The target is bacterial D-aminoacyl-tRNA deacylase, an enzyme that removes D-amino acids from tRNA.

Target sequence: MRAVVQRVSSASVRVDGEVVGAFDGPGLVVLVGITHTDSADDAAALATKIWNLRILRDERSAADVDAPLLVISQFTLYADVRKGRRPSWGDAAPGPVSEPLYEEFCRVLRELGATVERGRFGADMAVDLVNDGPVTLVLDSGELTRRDTVRLG

Starting minibinder: SSEEEAKFREALRKTLAAQAAFIRKPKFRALMKKYFGYTDEEIDEIIDEIENPKDPVDTALLAIALILKVAGAALGRLRIRIDKYGRLTIS

The predicted pose of the binder on its target:
């Protein structure tokens, strides 16, 4: 399971022009990618890592300051080659596979004490954010280390 | 590989090409230099990696993160569009 984590000073998500999740103040936008090989353990490991990352101001974690998270599922499209997908981005991974793991990721964050704002799974979404940084991280559940985005490769 | 795998790889290649094209925009190249001190040579190497990736899925993820980092630094505010299939664009 993979995530892109963006440090923000506010965020919101709109579906059909309506705000369905939002927060003001310091927090994180989390873009979650889910593959066919992911498990509930991957979701728990990644959620726990994000909650405890000391990437907020003064080297504080979201756990340290009760920072809100906006969690968006959107990386599932590149994970499902087994279903004979079209060459366009017109088909995502089946909802029965990815949606339970997205829900598990959000549930683990809430069990840890996080305020979790969400988009709508499988919808067209517009996410607005105010950058607080820049701090942008790429995380993988199997490789629990920060990756530098300055260099690709 | 199967015909389905070939179709997926083609779709991913087109996405990487669009990301490379976005980074090639003179305005975006200028932002990379201004806010992160990239040289033109470094930017060209990044574009080459995106266009010729060793791991296309990983490269696409890192390219999105780079675009968010640079655009976030320069603009302060971002709008991210995500379609029902998880495709991500920035406006």
């Amino acid at each position: 399971m993979r995530a892109v984590v963006q440090r923000v000073s506010s965020a919101s998500v709109r579906v059909d022009g309506e705000v369905v999740g939002a927060f003001d103040g310091p927090g994180l936008v989390v873009l979650v990618g889910i593959t066919h090989t992911d498990s509930a353990d991957d979701a728990a490991a990644l959620a726990t890592k994000i909650w405890n990352l000391r990437i907020l101001r003064d080297e504080r974690s979201a756990a340290d300051v009760d920072a809100p998270l906006l969690v968006i599922s959107q990386f599932t499209l590149y994970a499902d080659v087994r279903k004979g997908r079209r060459p366009s981005w017109g088909d995502a991974a089946p909802g029965p596979v990815s949606e339970p793991l997205y829900e598990e990721f959000c549930r683990v964050l809430r069990e840890l004490g996080a305020t979790v704002e969400r988009g709508r799974f499988g919808a067209d979404m517009a996410v607005d954010l105010v950058n607080d940084g820049p701090v942008t991280l790429v995380l993988d559940s199997g490789e629990l280390t920060r990756r530098d985005t300055v260099r690709l490769g | 590989s199967s015909e389905e795998e070939a179709k997926f790889r083609e779709a991913l290649r087109k996405t990487l090409a669009a990301q490379a094209a976005f980074i090639r925009k003179p305005k975006f190249r200028a932002l990379m230099k201004k806010y992160f001190g990239y040289t033109d040579e470094e930017i060209d190497e990044i574009i080459d990696e995106i266009e010729n990736p060793k791991d296309p899925v990983d490269t696409a993820l890192l390219a999105i993160a780079l675009i968010l980092k640079v655009a976030g630094a320069a603009l302060g505010r971002l709008r991210i569009r995500i379609d029902k299939y998880g495709r991500l664009t920035i406006s």

The binder's fourth helix lies across the target, with Leu61, Leu62, Ile64 and Ala65 against a surface that includes target Val4, Phe75 and Val138. Binder Asp58 forms salt bridges with target Arg2 and Arg147. The binder's first strand pairs with target Met125, Val127 and Leu129, while its third helix rests on target Leu152.

All structures and outcomes here are computed, and none has been checked by experiment. Each mutant is compared with the working design, the best one so far.

## Gly86 to Gln

Q: Binder Gly86, in the second strand, only brushes target Gln74 and Leu77. Could you tell me whether mutating it to Gln improves predicted affinity?

A: No, predicted affinity is steady. The glutamine hydrogen-bonds with target Gln74 and the backbone of Phe75, but binder Ile82 loses its packing on target Ile72, which may offset the gain.

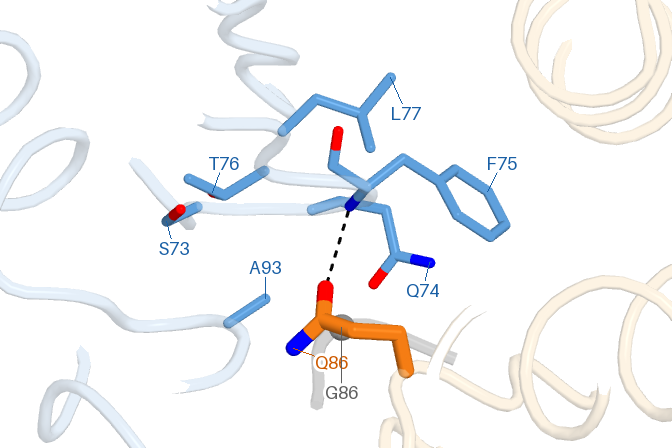
Gly86 to Gln near target Gln74, Phe75 and Leu77, with the old residue gray, the new one orange and the target blue. Here and below, any dashes link polar atoms that lie close in one sampled model; the text goes by what most predictions agree on, which may be fewer bonds.

## Ala63 to Thr

Q: Binder Ala63, in the fourth helix, grazes target Leu152. If only gains in predicted binding count, does Ala63 to Thr qualify?

A: It doesn't; predicted binding is flat. The pose shifts and the threonine grazes target Thr149 instead. Binder Val57 gains target Leu77 while binder Glu49 loses Leu152, apparently an even trade.

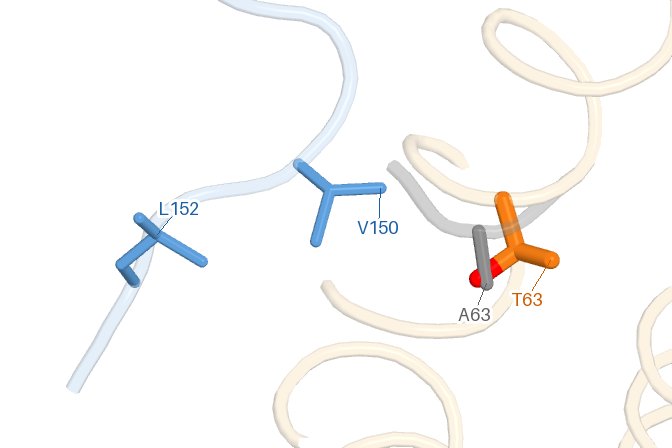
Ala63 to Thr beside target Val150 and Leu152.

## Val57 to Ile

Q: Binder Val57, early in the fourth helix, lightly touches target Arg2. If I introduce Ile, does predicted binding go down?

A: No, it holds steady in the model. The larger side chain reaches target Tyr78, but this extra packing seems to add little.

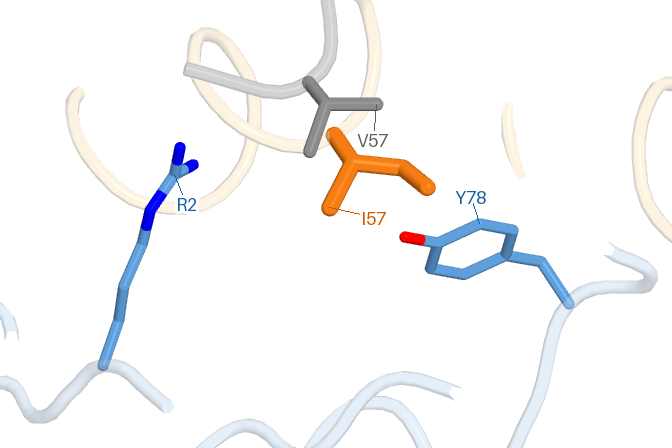
Val57 to Ile with target Arg2 and Tyr78.

## Glu49 to Gln

Q: Binder Glu49, in the third helix, rests against target Leu152. Does Glu49 to Gln improve computed affinity?

A: No, computed affinity stays about level. The amide hydrogen-bonds to the backbone of Leu152, and binder Glu42 gains a salt bridge with target Arg151. Such bonds may gain little over contact with water.

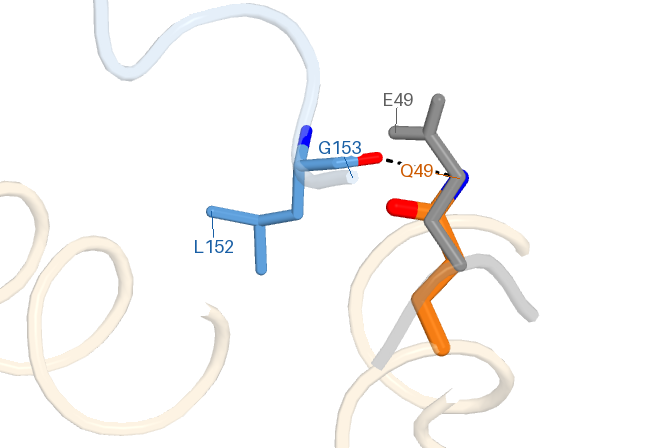
Glu49 to Gln beside target Leu152 and Gly153.

## Lys7 to Glu

Q: Binder Lys7, in the first helix, has no lasting contact with the target. Does Lys7 to Glu qualify as a predicted improvement?

A: It doesn't; modelled binding is flat. The glutamate also stays clear of the target, probably why reversing the charge matters so little, although binder Glu5 now meets target Trp89.

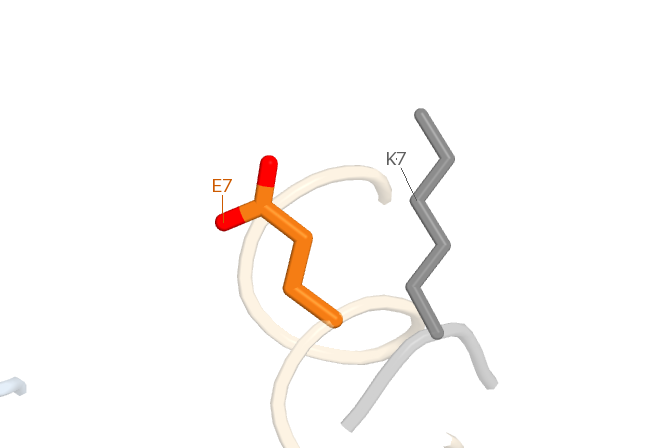
Lys7 to Glu, with the old binder overlaid on the new pose and no target residue close enough to draw.

## Leu68 to His

Q: Binder Leu68, in the fourth helix, lightly contacts target Val4, Gln6, Leu31 and Thr136. If I put His there, does predicted binding fall?

A: Yes, it drops sharply in the prediction. The mutant has no reliable pose, so its contacts are uncertain. A rigid, polar ring may fit poorly beside the greasy Val4 and Leu31.

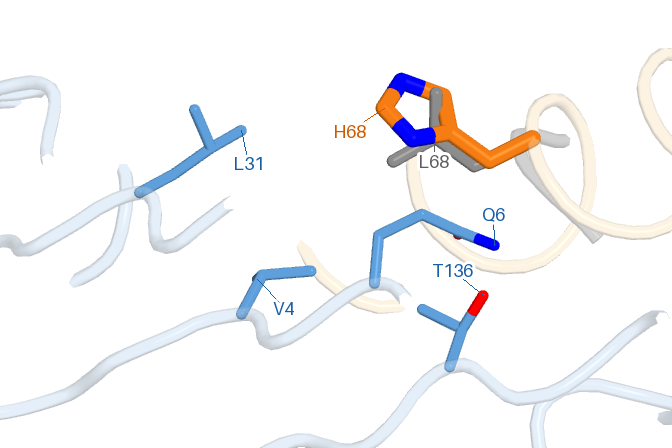
Leu68 to His with target Val4, Gln6, Leu31 and Thr136.

## Lys7 to Ala

Q: Returning to binder Lys7, which sits clear of the target, would Ala improve predicted affinity?

A: No, predicted affinity is steady. Alanine makes no lasting contact either, though binder Ile64 picks up target Gln74. Position 7 appears indifferent to positive, negative or neutral side chains.

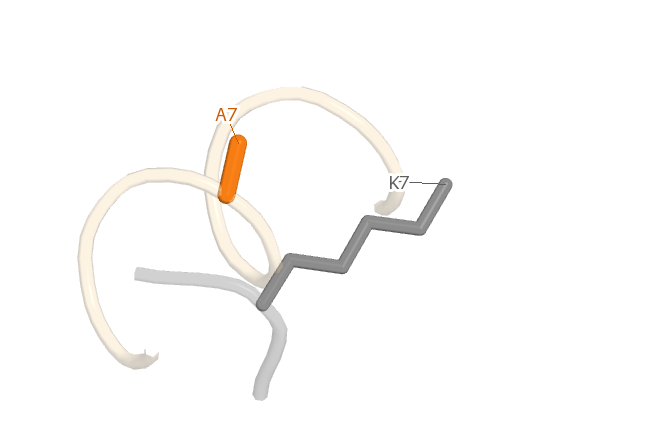
Lys7 to Ala, with the old binder overlaid on the new pose and no target residue within drawing range.

## Leu61 to Phe

Q: Binder Leu61, in the fourth helix, lies against target Arg2, Val4 and Phe75. Does Leu61 to Phe make the cut for better predicted binding?

A: It doesn't; computed binding is flat. The ring keeps only the Val4 packing, and binder Gly72 loses its hydrogen bond to target Asn131. Its hydrophobic bulk may make up for the losses.

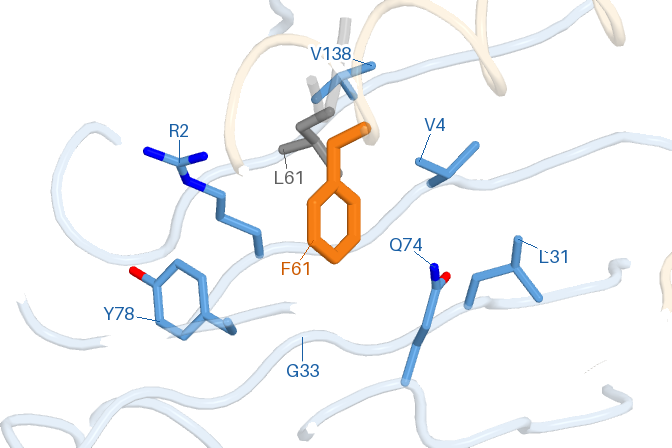
Leu61 to Phe among target residues including Arg2, Val4, Leu31 and Val138.

## Lys69 to His

Q: Binder Lys69, in the fourth helix, skims target Pro134, Thr136 and residues 148 to 150. If I introduce His, does predicted binding go down?

A: No, it rises greatly in the model, and this mutant becomes the working design. The histidine packs against Pro134 and Thr136 and hydrogen-bonds to Thr136. A compact ring with polar nitrogens plausibly suits this partly polar patch better than a flexible lysine.

The pose also shifts. Binder Glu42, Val57 and Leu66 gain target Arg151, Leu77 and Val150 respectively, while binder Glu49, Leu62 and Ile82 lose packing on target Leu152, Val138 and Ile72. The benefit may therefore extend beyond the ring itself.

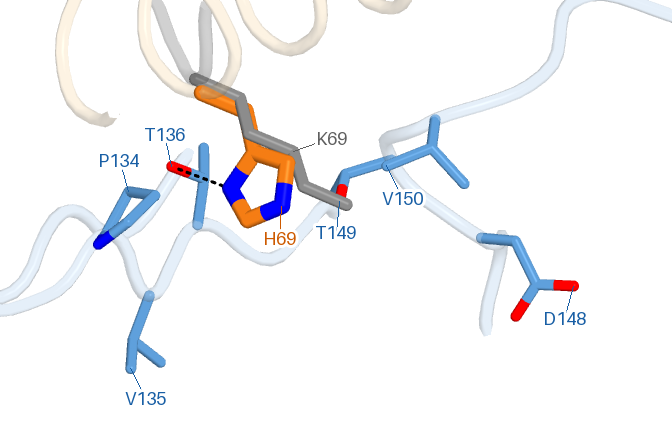
Lys69 to His near target Pro134, Thr136, Thr149 and Val150.

## Leu78 to Ser

Q: Binder Leu78, in the first strand, pairs backbones with target Leu129 and packs against it. On the His69 design, does Leu78 to Ser improve predicted affinity?

A: No, predicted affinity drops. The backbone pairing survives but the packing goes, and binder Ile50 and Val57 lose target Leu152 and Leu77. Serine probably cannot reproduce leucine's hydrophobic fit.

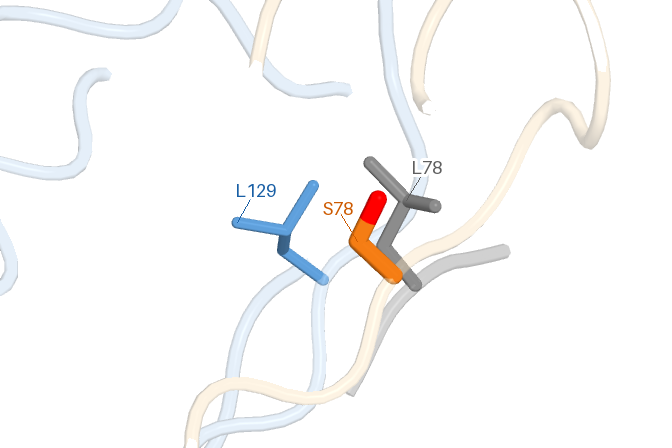
Leu78 to Ser opposite target Leu129.

## Arg81 to Thr

Q: Binder Arg81, in the same strand, makes glancing contact with target Met125 and Ala126. Does Arg81 to Thr qualify as a predicted gain?

A: It qualifies; predicted binding goes up, and Thr81 joins His69 in the working design. Threonine touches the same residues just as lightly, while binder Gly86 gains a backbone hydrogen bond to target Thr76. Threonine's preference for strands may steady the pairing, though the local contacts offer no explanation.

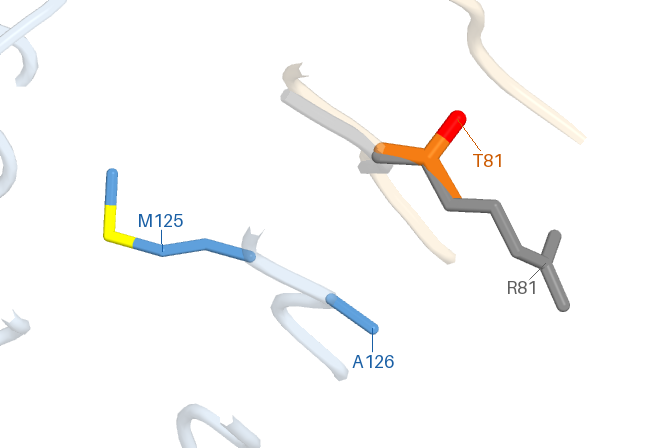
Arg81 to Thr beside target Met125 and Ala126.

## Asp83 to Thr

Q: Binder Asp83, ending the first strand, brushes target Ala123 and Asp124. If I swap in Thr, does modelled binding go down?

A: No, it is predicted to hold steady. The threonine remains marginal, and binder Tyr38 gains contact with target Arg151. Removing a negative charge near Asp124 seems to matter little with such slight contact.

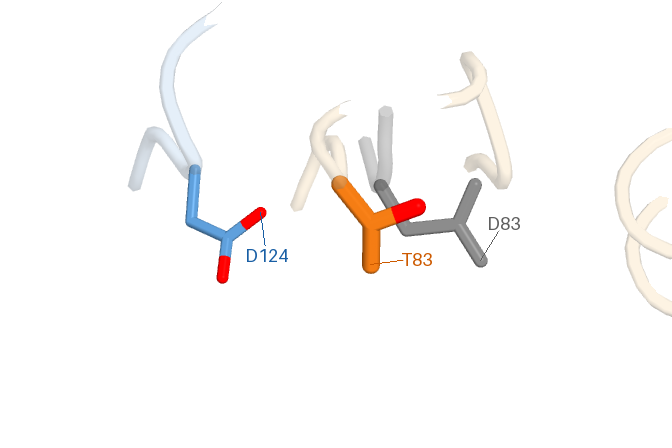
Asp83 to Thr next to target Asp124.

## Leu61 to Met

Q: In the working design, binder Leu61 now nestles against target Arg2, Leu77 and Val138. Could you tell me whether Met improves computed affinity?

A: No, computed affinity drops. Methionine packs against target Arg2 and Ala3, giving up Leu77 and Val138, while binder Val57 picks up target Tyr78. The slim, flexible chain may fill this site less well than leucine or the phenylalanine tried earlier.

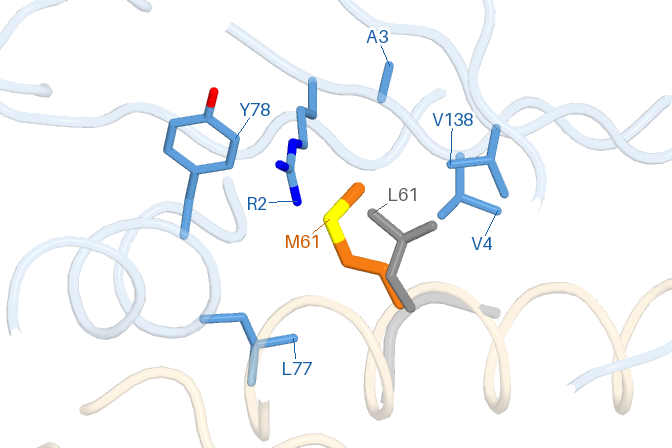
Leu61 to Met with target Arg2, Ala3, Leu77 and Val138.

## Glu49 to Leu

Q: Binder Glu49 now only grazes target Leu152. Does Glu49 to Leu count as an improvement in predicted binding?

A: It doesn't; predicted binding falls steeply. Leucine grazes Leu152 too, and binder Val57 gains target Tyr78, so the contacts leave the drop unexplained. Since Gln was tolerated earlier, this position may prefer a polar side chain.

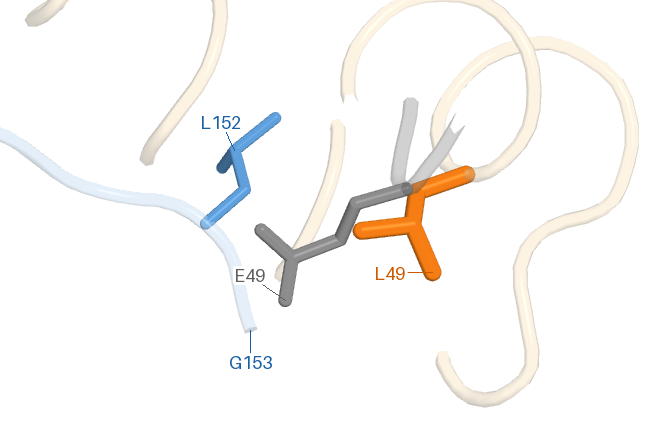
Glu49 to Leu near target Leu152 and Gly153.

## Leu61 to Asp

Q: If I introduce Asp at binder Leu61, where it meets target Arg2, Leu77 and Val138, does predicted binding go down?

A: Yes, it drops heavily in the model. Aspartate forms a salt bridge with Arg2 but loses Leu77 and Val138. The charge pair probably cannot repay the lost packing and the cost of placing a carboxylate in greasy surroundings.

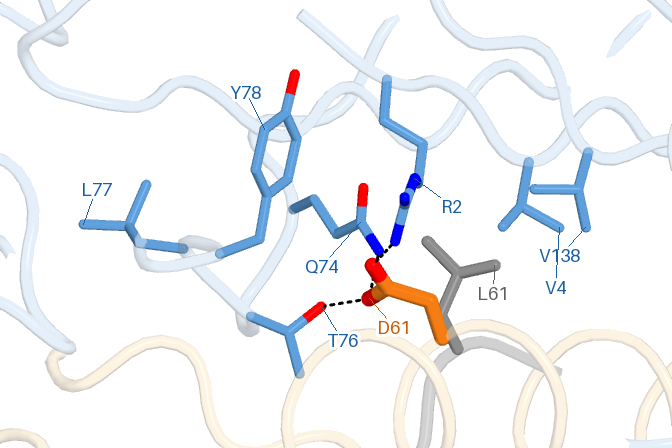
Leu61 to Asp among target residues including Arg2, Val4, Leu77 and Val138.

## Leu78 to Ile

Q: Binder Leu78 still pairs with and leans on target Leu129. Would Leu78 to Ile improve predicted affinity?

A: No, predicted affinity drops. Both the backbone bonding and the packing remain, so the contacts don't reveal why. Together with serine, this suggests that leucine's shape matters as well as its hydrophobicity.

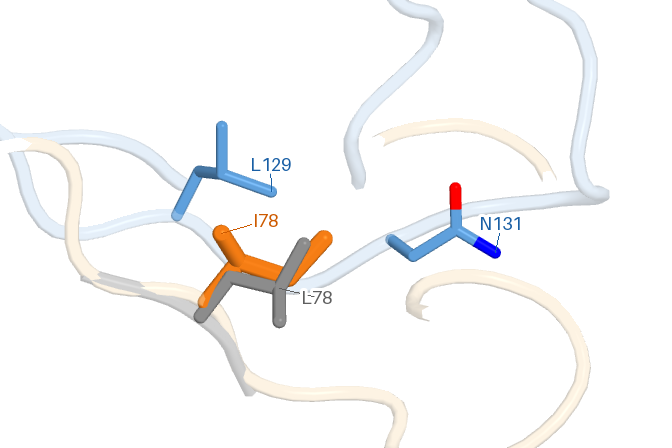
Leu78 to Ile with target Leu129 and Asn131.

## What the target wants

The best design carries Lys69 to His and Arg81 to Thr. It is predicted to bind far better than the start, with a confidently modelled interface.

Final sequence: SSEEEAKFREALRKTLAAQAAFIRKPKFRALMKKYFGYTDEEIDEIIDEIENPKDPVDTALLAIALILHVAGAALGRLRITIDKYGRLTIS

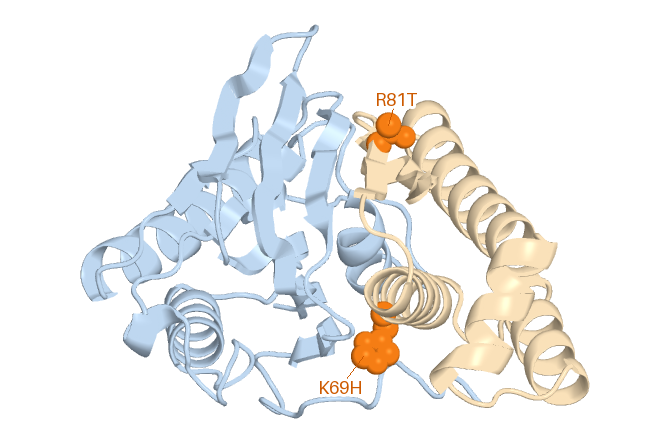
The final complex, with the target pale blue, the binder pale orange and the mutated side chains as orange spheres.

The predictions favor a binder that combines a largely hydrophobic helix face with a paired strand. On the helix, they favor Leu61 against target Arg2, Leu77 and Val138, Leu68 near target Val4 and Leu31, and His69 packing and hydrogen-bonding at the target's Pro134 and Thr136 patch. Binder Asp58 keeps its salt bridges with target Arg2 and Arg147, and binder Leu62 and Leu66 cover target Leu152, though none of these was varied.

On the strand, they favor backbone pairing with target Met125, Val127 and Leu129, with leucine at binder position 78 and threonine at 81. They weigh against Asp or Met at binder position 61, His at 68, Ser or Ile at 78, and Leu at 49, where polar Glu or Gln is tolerated. The mutations tried at binder positions 7, 57, 63, 83 and 86 leave predicted binding about level, even when they add contacts.